# Substitutions in a nanobody against ribonuclease VapC3

The surface of ribonuclease VapC3 that this nanobody covers is mostly helical. It draws on two stretches of the target chain, one near the N-terminus and one near the middle, and mixes aromatic and aliphatic side chains with glutamates and aspartates. All structures and binding effects described here are computed, and none is measured.

Target sequence: MNCVVDASVAAKWFFEEEHTDEALLLLDIGNELHTPDLLLIEFDSILCKRIRREEISEEEGEVIRDAIRSVPVQSHPSGDLLDAAFYLANRTRRSIYDCIYLALAMLLDGRMVTADRRFYDGVQGGLAEKCLLWVGDLV

Starting nanobody: QLQLVESGGGLVQAGGSMRLSCAASGTISYYTMGWHRQAPGKQRELVAKIVFGVTLYDDSVKGRFTISRDNTKNTVYLQMNSLKVEDTAVYYCAAQRVFTSEPKYWGQGTQVTVSS

Backbone model:
């Protein structure tokens, strides 16, 4: 199955958070993992914040930064997704950034996995509902 | 429950080499795996960790020790070269869910004794 992961899910691979166990299941054999290249910007933002808060050292941050790039995830140019993301953002009332992920999932005929409850709930009942999986529902 | 079993420890002369192995009872591919050591009267300390092929070493072993893993055999290794008397310790294999967490699973330990 084609799974699009966002930064909230990817962070759970490196930081102990609610649903880390479920997020790690995505790394099992049988899933093809995808992300827009926007993920790397968002992930660097997460790392920088954790370093400033002294939750990790700079050395640890560099290790994690290298490690996310070694996870077998296919990266897609976010620019190629903007037309679809713009349409979806205006229909779902979610940010263009969140809708870049959703647009990729629709392009791949796959599923976006998210740990953002508000985003997940806001898409229910709409045209993208079938493209979303809640991270907590992974078994 | 992931079970970890170390092997390969023993007595070695200073300057020598030794390879430790850690066999896991299940899939380790998404765990952060590591080696820790505890010398007599000291606290257990990190020696090395590996996550997705990326490694972190304690400064005291950098350049002398190498951690590696074989996910098809569910095995983690620690190659120890240029051993020093101060490397004498019980070495523990550890698994933690994510890089920044504390280890969740520990092996029983294997003794490494470095004689002069």
């Amino acid at each position: 199955m084609n799974c699009v992961v966002d930064a909230s899910v990817a962070a759970k691979w490196f930081f102990e958070e609610e649903h880390t166990d479920e997020a790690l299941l995505l790394l099992d054999i049988g899933n093809e993992l995808h992300t827009p290249d926007l993920l790397l910007i968002e992930f660097d933002s997460i790392l920088c914040k954790r370093i400033r808060r002294e939750e990790i050292s700079e050395e640890e941050g560099e290790v994690i930064r290298d490690a996310i790039r070694s996870v077998p995830v296919q990266s897609h140019p976010s620019g190629d997704l903007l037309d679809a993301a713009f349409y979806l953002a205006n229909r779902t009332r979610r940010s263009i950034y969140d809708c870049i992920y959703l647009a990729l999932a629709m392009l791949l005929d796959g599923r976006m996995v998210t740990a953002d409850r508000r985003f997940y709930d806001g898409v229910q009942g709409g045209l993208a509902e079938k493209c979303l999986l809640w991270v907590g529902d992974l078994v | 429950q992931l079970q970890l079993v170390e092997s390969g420890g023993g007595l070695v002369q200073a300057g020598g080499s030794m390879r430790l192995s850690c066999a896991a009872s299940g899939t380790i591919s998404y765990y952060t795996m590591g080696w820790h050591r505890q010398a007599p009267g000291k606290q257990r300390e990190l020696v090395a960790k590996i996550v997705f092929g990326v490694t972190l070493y304690d400064d005291s072993v950098k350049g002398r020790f190498t951690i590696s893993r074989d996910n098809t055999k569910n095995t983690v290794y620690l190659q120890m070269n240029s051993l020093k008397v101060e490397d004498t310790a019980v070495y523990y294999c550890a698994a933690q869910r994510v890089f920044t967490s504390e280890p969740k699973y520990w092996g029983q330990g294997t003794q490494v004794t470095v004689s002069s």

Residues are numbered sequentially along each chain, without an antibody numbering scheme. At the start, the binder's CDR1 meets target Leu27 and Asp28, its CDR2 lies across target Phe14, Val63 and Ala67, and its CDR3 follows the target segment from Trp13 to Glu16.

## Threonine in place of Tyr30

With threonine in place of Tyr30 in CDR1, predicted target binding is enhanced. The tyrosine lies against target Leu27 and Asp28, whereas the smaller threonine touches only Leu27. The ring and its contact with the aspartate therefore seem dispensable, although the contacts do not show why removing them helps. Thr30 is carried forward.

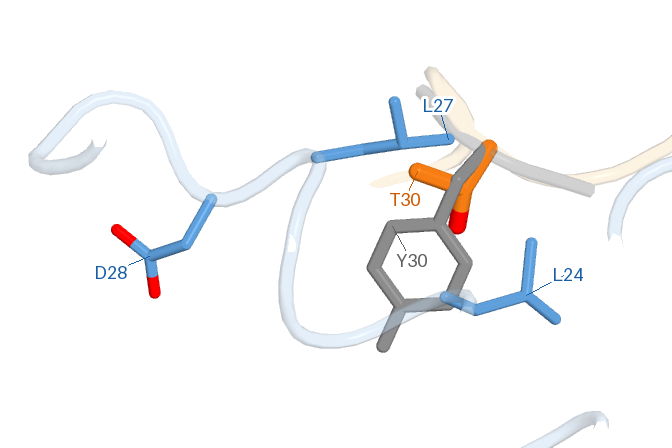
Threonine in place of binder Tyr30 near target Leu24, Leu27 and Asp28, with the old side chain gray, the new one orange and the target's residues blue. Only one of the repeated predictions is pictured each time, with dashes for its possible hydrogen bonds; a bond that most other predictions lack is treated as absent in the text.

## Leucine in place of Val98

Putting leucine in place of Val98 in the best design so far greatly loosens its modelled grip on the target. This CDR3 valine nestles against target Trp13, Phe14, Phe15 and Glu16, and the leucine design cannot be placed reliably on the target. Both residues are hydrophobic, so shape is the likelier problem: leucine is longer and branches farther from the backbone. Val98 stays.

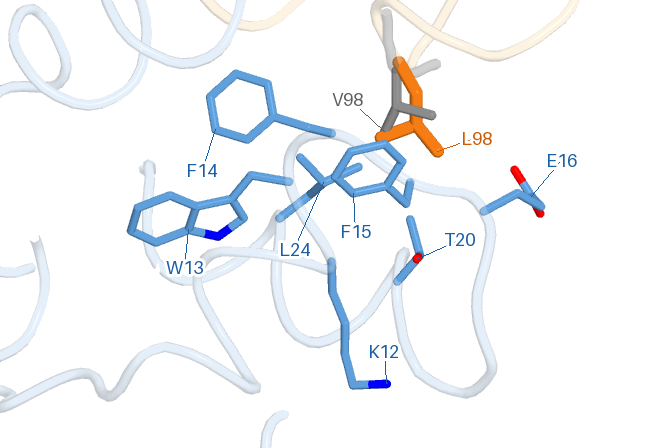
Leucine in place of binder Val98, with target Trp13, Phe14, Phe15 and Glu16.

## Leucine in place of Phe52

In silico, affinity with leucine in place of Phe52 declines relative to the best design so far. The CDR2 phenylalanine spans a hydrophobic patch formed by target Phe14, Leu27, Ala67 and Val71. Leucine retains only Phe14, and binder Thr30 also loses its contact with target Leu27. The broad ring probably bridges the two stretches of the target in a way that a smaller aliphatic group cannot. Phe52 is kept.

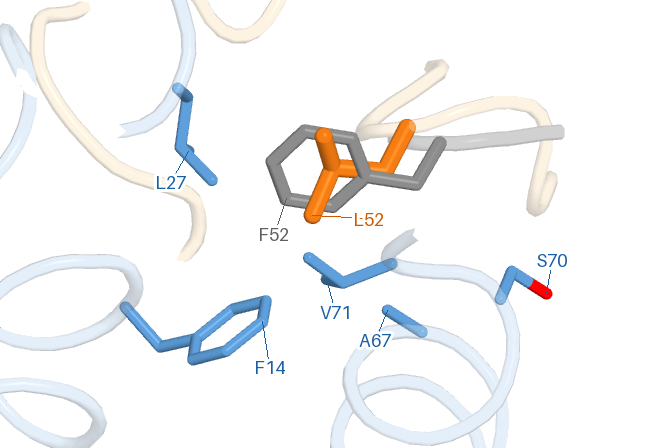
Leucine in place of binder Phe52, among target Phe14, Leu27, Ala67 and Val71.

## Phenylalanine in place of Val51, arginine in place of Ser101

Phenylalanine in place of Val51, together with arginine in place of Ser101, sharply weakens predicted affinity. Beforehand, Val51 in CDR2 only grazes target Phe14, Val63 and Ala67, while Ser101 in CDR3 rests on target Glu16. Afterward, no dependable binding arrangement emerges. Both substitutions add bulk and could crowd the interface, but their effects cannot be separated. Neither is retained.

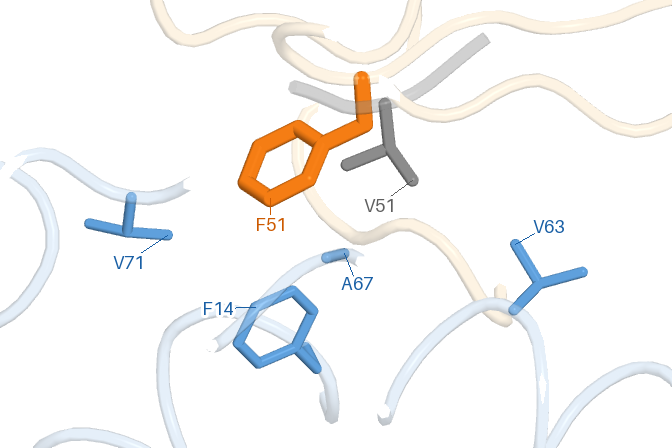
Phenylalanine in place of binder Val51, with target Phe14, Val63, Ala67 and Val71.

## Lysine in place of Phe52, aspartate in place of Val98

With lysine in place of Phe52 and aspartate in place of Val98, the binder is expected to show a large loss in affinity. Both original residues touch target Phe14 and its hydrophobic neighbors, and the new design's position on the target is uncertain. Burying a charge against nonpolar groups costs hydration and returns little, which could account for trouble at either site. The pair is dropped.

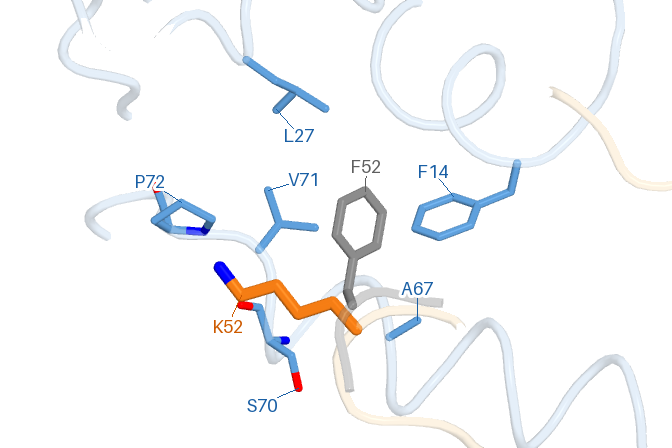
Lysine in place of binder Phe52, laid onto the earlier design's pose beside target Phe14, Leu27, Ala67 and Val71.

## Asparagine in place of Leu56

The computed consequence of asparagine in place of Leu56 is much weaker binding. In CDR2, the leucine leans on target Glu59 and Val63; the asparagine design gives no trustworthy pose to compare. Asparagine is similar in size but ends in a polar amide, so it may offer too little hydrocarbon surface to this target helix. Leu56 remains.

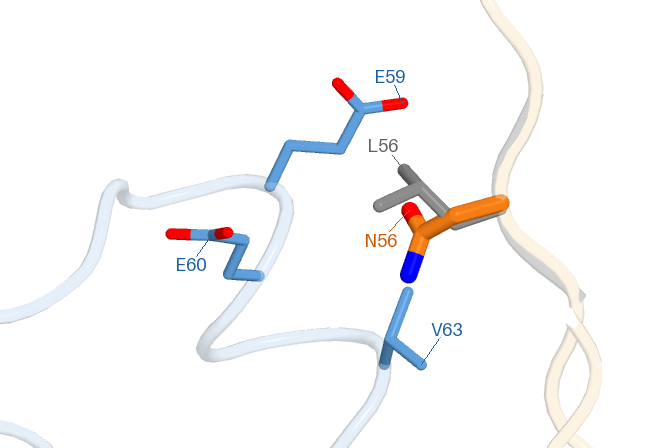
Asparagine in place of binder Leu56, superimposed on the earlier design's pose with target Glu59, Glu60 and Val63.

## Lysine in place of Arg97

With lysine in place of Arg97 in CDR3, modelled target binding is enhanced. Arginine forms a salt bridge with target Asp21 and touches Leu24. Lysine keeps both interactions, adds a salt bridge to target Glu16 and lies against Thr20. The charge is unchanged, so the gain plausibly comes from a slimmer, flexible side chain that places its amine between the acidic groups. Lys97 joins Thr30 in the best design so far.

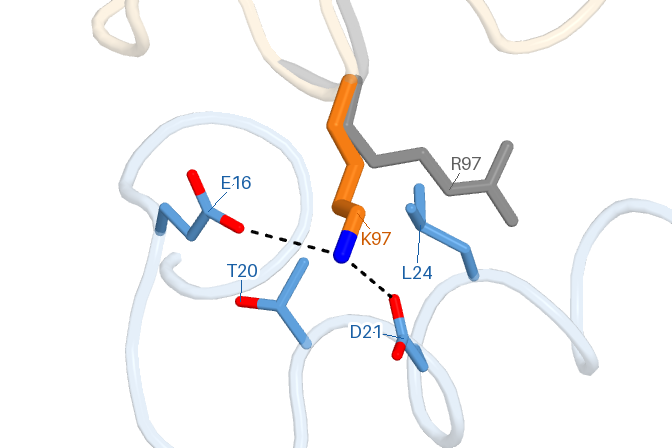
Lysine in place of binder Arg97, with target Glu16, Thr20, Asp21 and Leu24.

## Asparagine in place of Phe52

Introducing asparagine in place of Phe52 severely loosens the binder's predicted grip. The ring that covers target Phe14, Leu27, Ala67 and Val71 is gone, and no convincing complex results. Here the substitution stands alone, supporting the inference that this patch needs a large nonpolar partner. The design keeps Phe52.

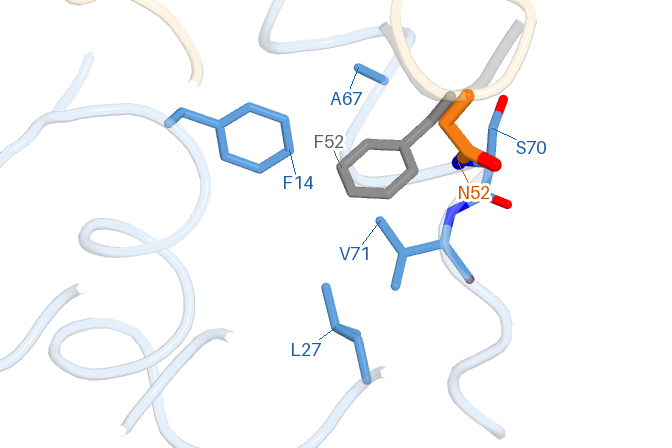
Asparagine in place of binder Phe52, overlaid on the earlier design's pose near target Phe14, Leu27, Ala67 and Val71.

## Leucine in place of Val51, serine in place of Tyr57

In silico, affinity with leucine in place of Val51 and serine in place of Tyr57 falls far below that of the best design so far. Leucine makes fuller contact with target Phe14 than valine does, and serine, like tyrosine, only brushes target Glu59. Outside CDR2, binder Ser101 loses contact with target Glu16. These modest changes do not explain so large a decline, and neither substitution can be singled out. Both are discarded.

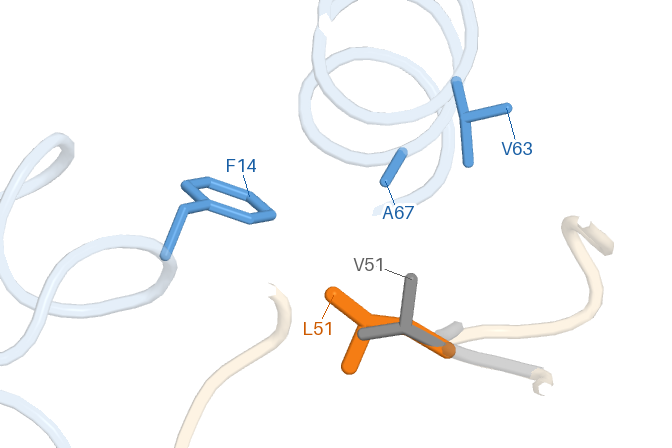
Leucine in place of binder Val51, beside target Phe14, Val63 and Ala67.

## Arginine in place of Val98, methionine in place of Thr100

Arginine in place of Val98, combined with methionine in place of Thr100, greatly weakens computed affinity. Val98 fits against target Trp13 through Glu16. Thr100 touches target Phe15 and hydrogen-bonds to the backbone of Phe14 through both its own backbone and its side chain. The new design has no well-defined pose. Arginine may be too long for its site, and methionine lacks the bonding hydroxyl; either could unsettle CDR3. Neither goes forward.

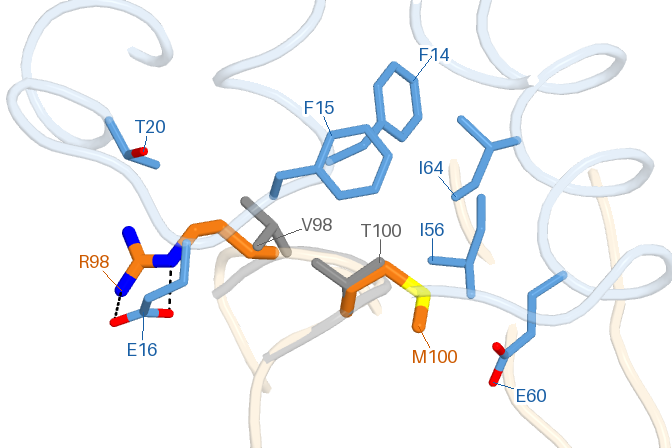
Arginine in place of binder Val98 and methionine in place of binder Thr100, with target Phe14, Phe15, Glu16 and Glu60.

## Alanine in place of Val54, threonine in place of Val98

With alanine in place of Val54 and threonine in place of Val98, the binder is predicted to gain affinity over the best design so far. In CDR2, alanine preserves valine's contacts with target Val63, Asp66 and Ala67. In CDR3, threonine preserves the fit against target Trp13 through Glu16 and adds hydrogen bonds to the backbone of Phe14 and Glu16. Threonine has nearly the shape of valine with a hydroxyl replacing a methyl, which appears to suit a snug site lined with backbone groups.

Elsewhere, the backbone of binder Gly53 gains a hydrogen bond to target Ser70. Binder Lys97 now lies against target Glu16, and binder Ser101 trades its packing on that glutamate for a hydrogen bond. The improvement belongs to the pair, since neither substitution is tested alone, and both are carried forward.

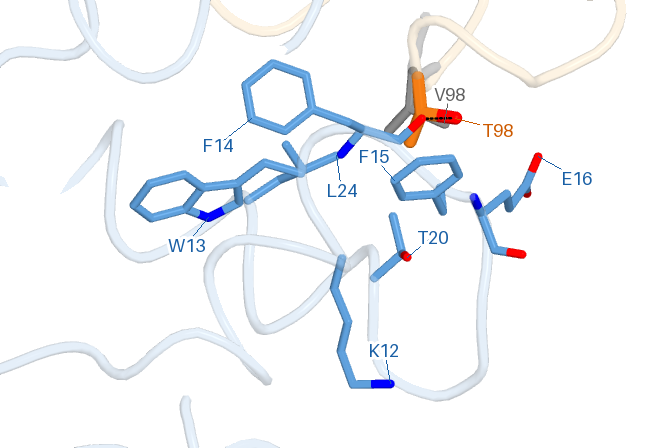
Threonine in place of binder Val98, alongside target Trp13, Phe14, Phe15 and Glu16.

## Tyrosine in place of Lys97

The modelled consequence of tyrosine in place of Lys97 is greatly weakened binding. Lysine pairs with target Glu16 and Asp21 while running along Thr20 and Leu24. Tyrosine makes only glancing contact with Glu16, Asp21 and Leu24. A neutral, rigid ring cannot replace the salt bridges, which likely accounts for much of the loss. Lys97 stays.

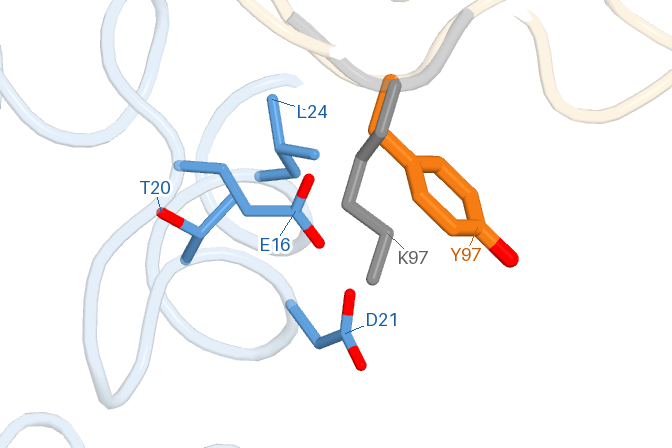
Tyrosine in place of binder Lys97, near target Glu16, Thr20, Asp21 and Leu24.

## Aspartate in place of Gly53

With aspartate in place of Gly53 in CDR2, predicted target binding is essentially preserved. The backbone hydrogen bond to target Ser70 survives, and the new side chain also rests against that serine. There seems to be room here for more than glycine, but the added contact brings no clear benefit. Gly53 is retained.

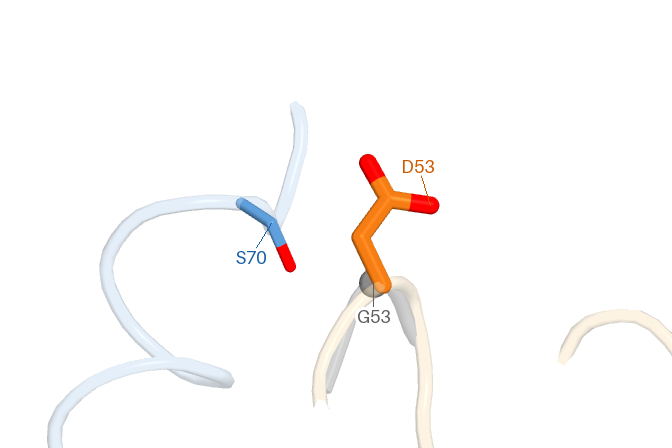
Aspartate in place of binder Gly53, next to target Ser70.

## Tyrosine in place of Leu56

Putting tyrosine in place of Leu56 leaves the binder's computed grip about unchanged. Tyrosine maintains the contacts with target Glu59 and Val63 and also reaches Glu60. Its ring presumably supplies the hydrocarbon surface that leucine offers and asparagine lacks. With no clear gain, the design keeps Leu56.

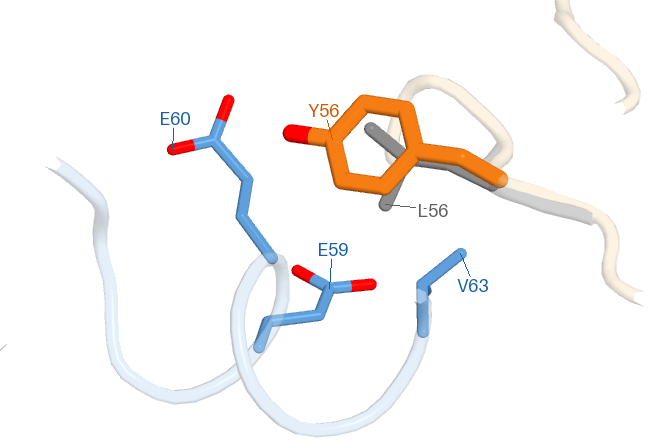
Tyrosine in place of binder Leu56, with target Glu59, Glu60 and Val63.

## Lysine in place of Phe52, glutamine in place of Ser101

In silico, affinity with lysine in place of Phe52 and glutamine in place of Ser101 declines steeply. In the best design so far, Phe52 touches target Phe14, Leu27 and Val71, whereas lysine meets only Ala67. Glutamine keeps serine's hydrogen bond to target Glu16 and adds packing there, but binder Lys97 loses both its salt bridge and its packing with that residue. The bond from binder Gly53 to target Ser70 also disappears.

Uncovering the hydrophobic patch fits the other results at position 52, though glutamine may contribute by competing with Lys97 for the glutamate. Neither substitution is kept.

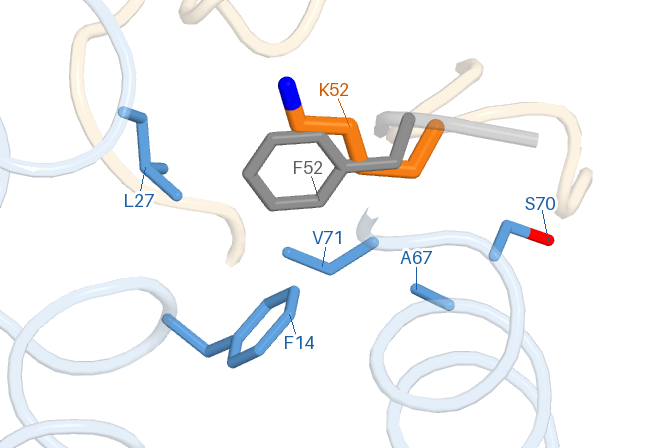
Lysine in place of binder Phe52, with target Phe14, Leu27, Ala67, Ser70 and Val71.

## Lysine in place of Leu56

Lysine in place of Leu56 leaves predicted affinity roughly as it is. Contact shifts from target Glu59 and Val63 to Glu60, with no salt bridge despite the acidic surroundings. Lysine's long methylene chain may stand in for leucine as a packing surface, and touching Val63 from this position is apparently not essential. Leu56 remains.

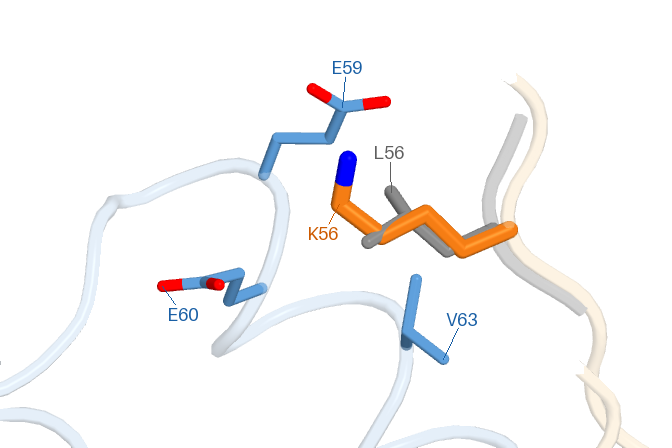
Lysine in place of binder Leu56, beside target Glu59, Glu60 and Val63.

## The design with Thr30, Ala54, Lys97 and Thr98

The best design overall has threonine in place of Tyr30, alanine in place of Val54, lysine in place of Arg97 and threonine in place of Val98. Its interface is modelled with confidence, and its predicted binding is far better than that of the starting nanobody.

Final nanobody: QLQLVESGGGLVQAGGSMRLSCAASGTISTYTMGWHRQAPGKQRELVAKIVFGATLYDDSVKGRFTISRDNTKNTVYLQMNSLKVEDTAVYYCAAQKTFTSEPKYWGQGTQVTVSS

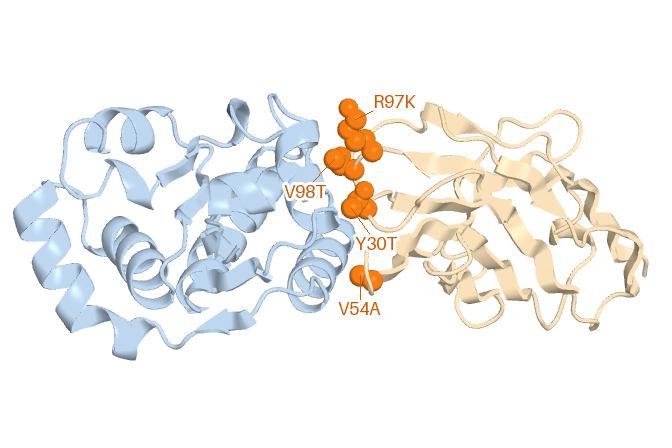
The whole final complex, with the target pale blue, the binder pale orange and the side chains that differ from the start as orange spheres.

## What VapC3 wants from a binder

The predictions favor an interface built around target Phe14. In CDR2, binder Phe52 covers the hydrophobic patch with its aromatic ring. In CDR3, they favor a compact, beta-branched residue at position 98, where threonine joins Thr100 in bonding to the target backbone, and lysine at position 97 to bridge target Glu16 and Asp21. Binder Phe99, against target Glu60, Val63 and Ile64, and framework Lys62, paired with target Glu59, also form part of the interface, although neither is varied.

Around this core, the predictions prefer threonine to tyrosine at binder position 30, and accept glycine or aspartate at 53, alanine at 54, and leucine, tyrosine or lysine at 56. They disfavor smaller or polar residues at 52, asparagine at 56, tyrosine at 97 and leucine at 98. Extra bulk at 51 or 101, charge at 98 and methionine at 100 also look risky, though that evidence comes only from paired substitutions.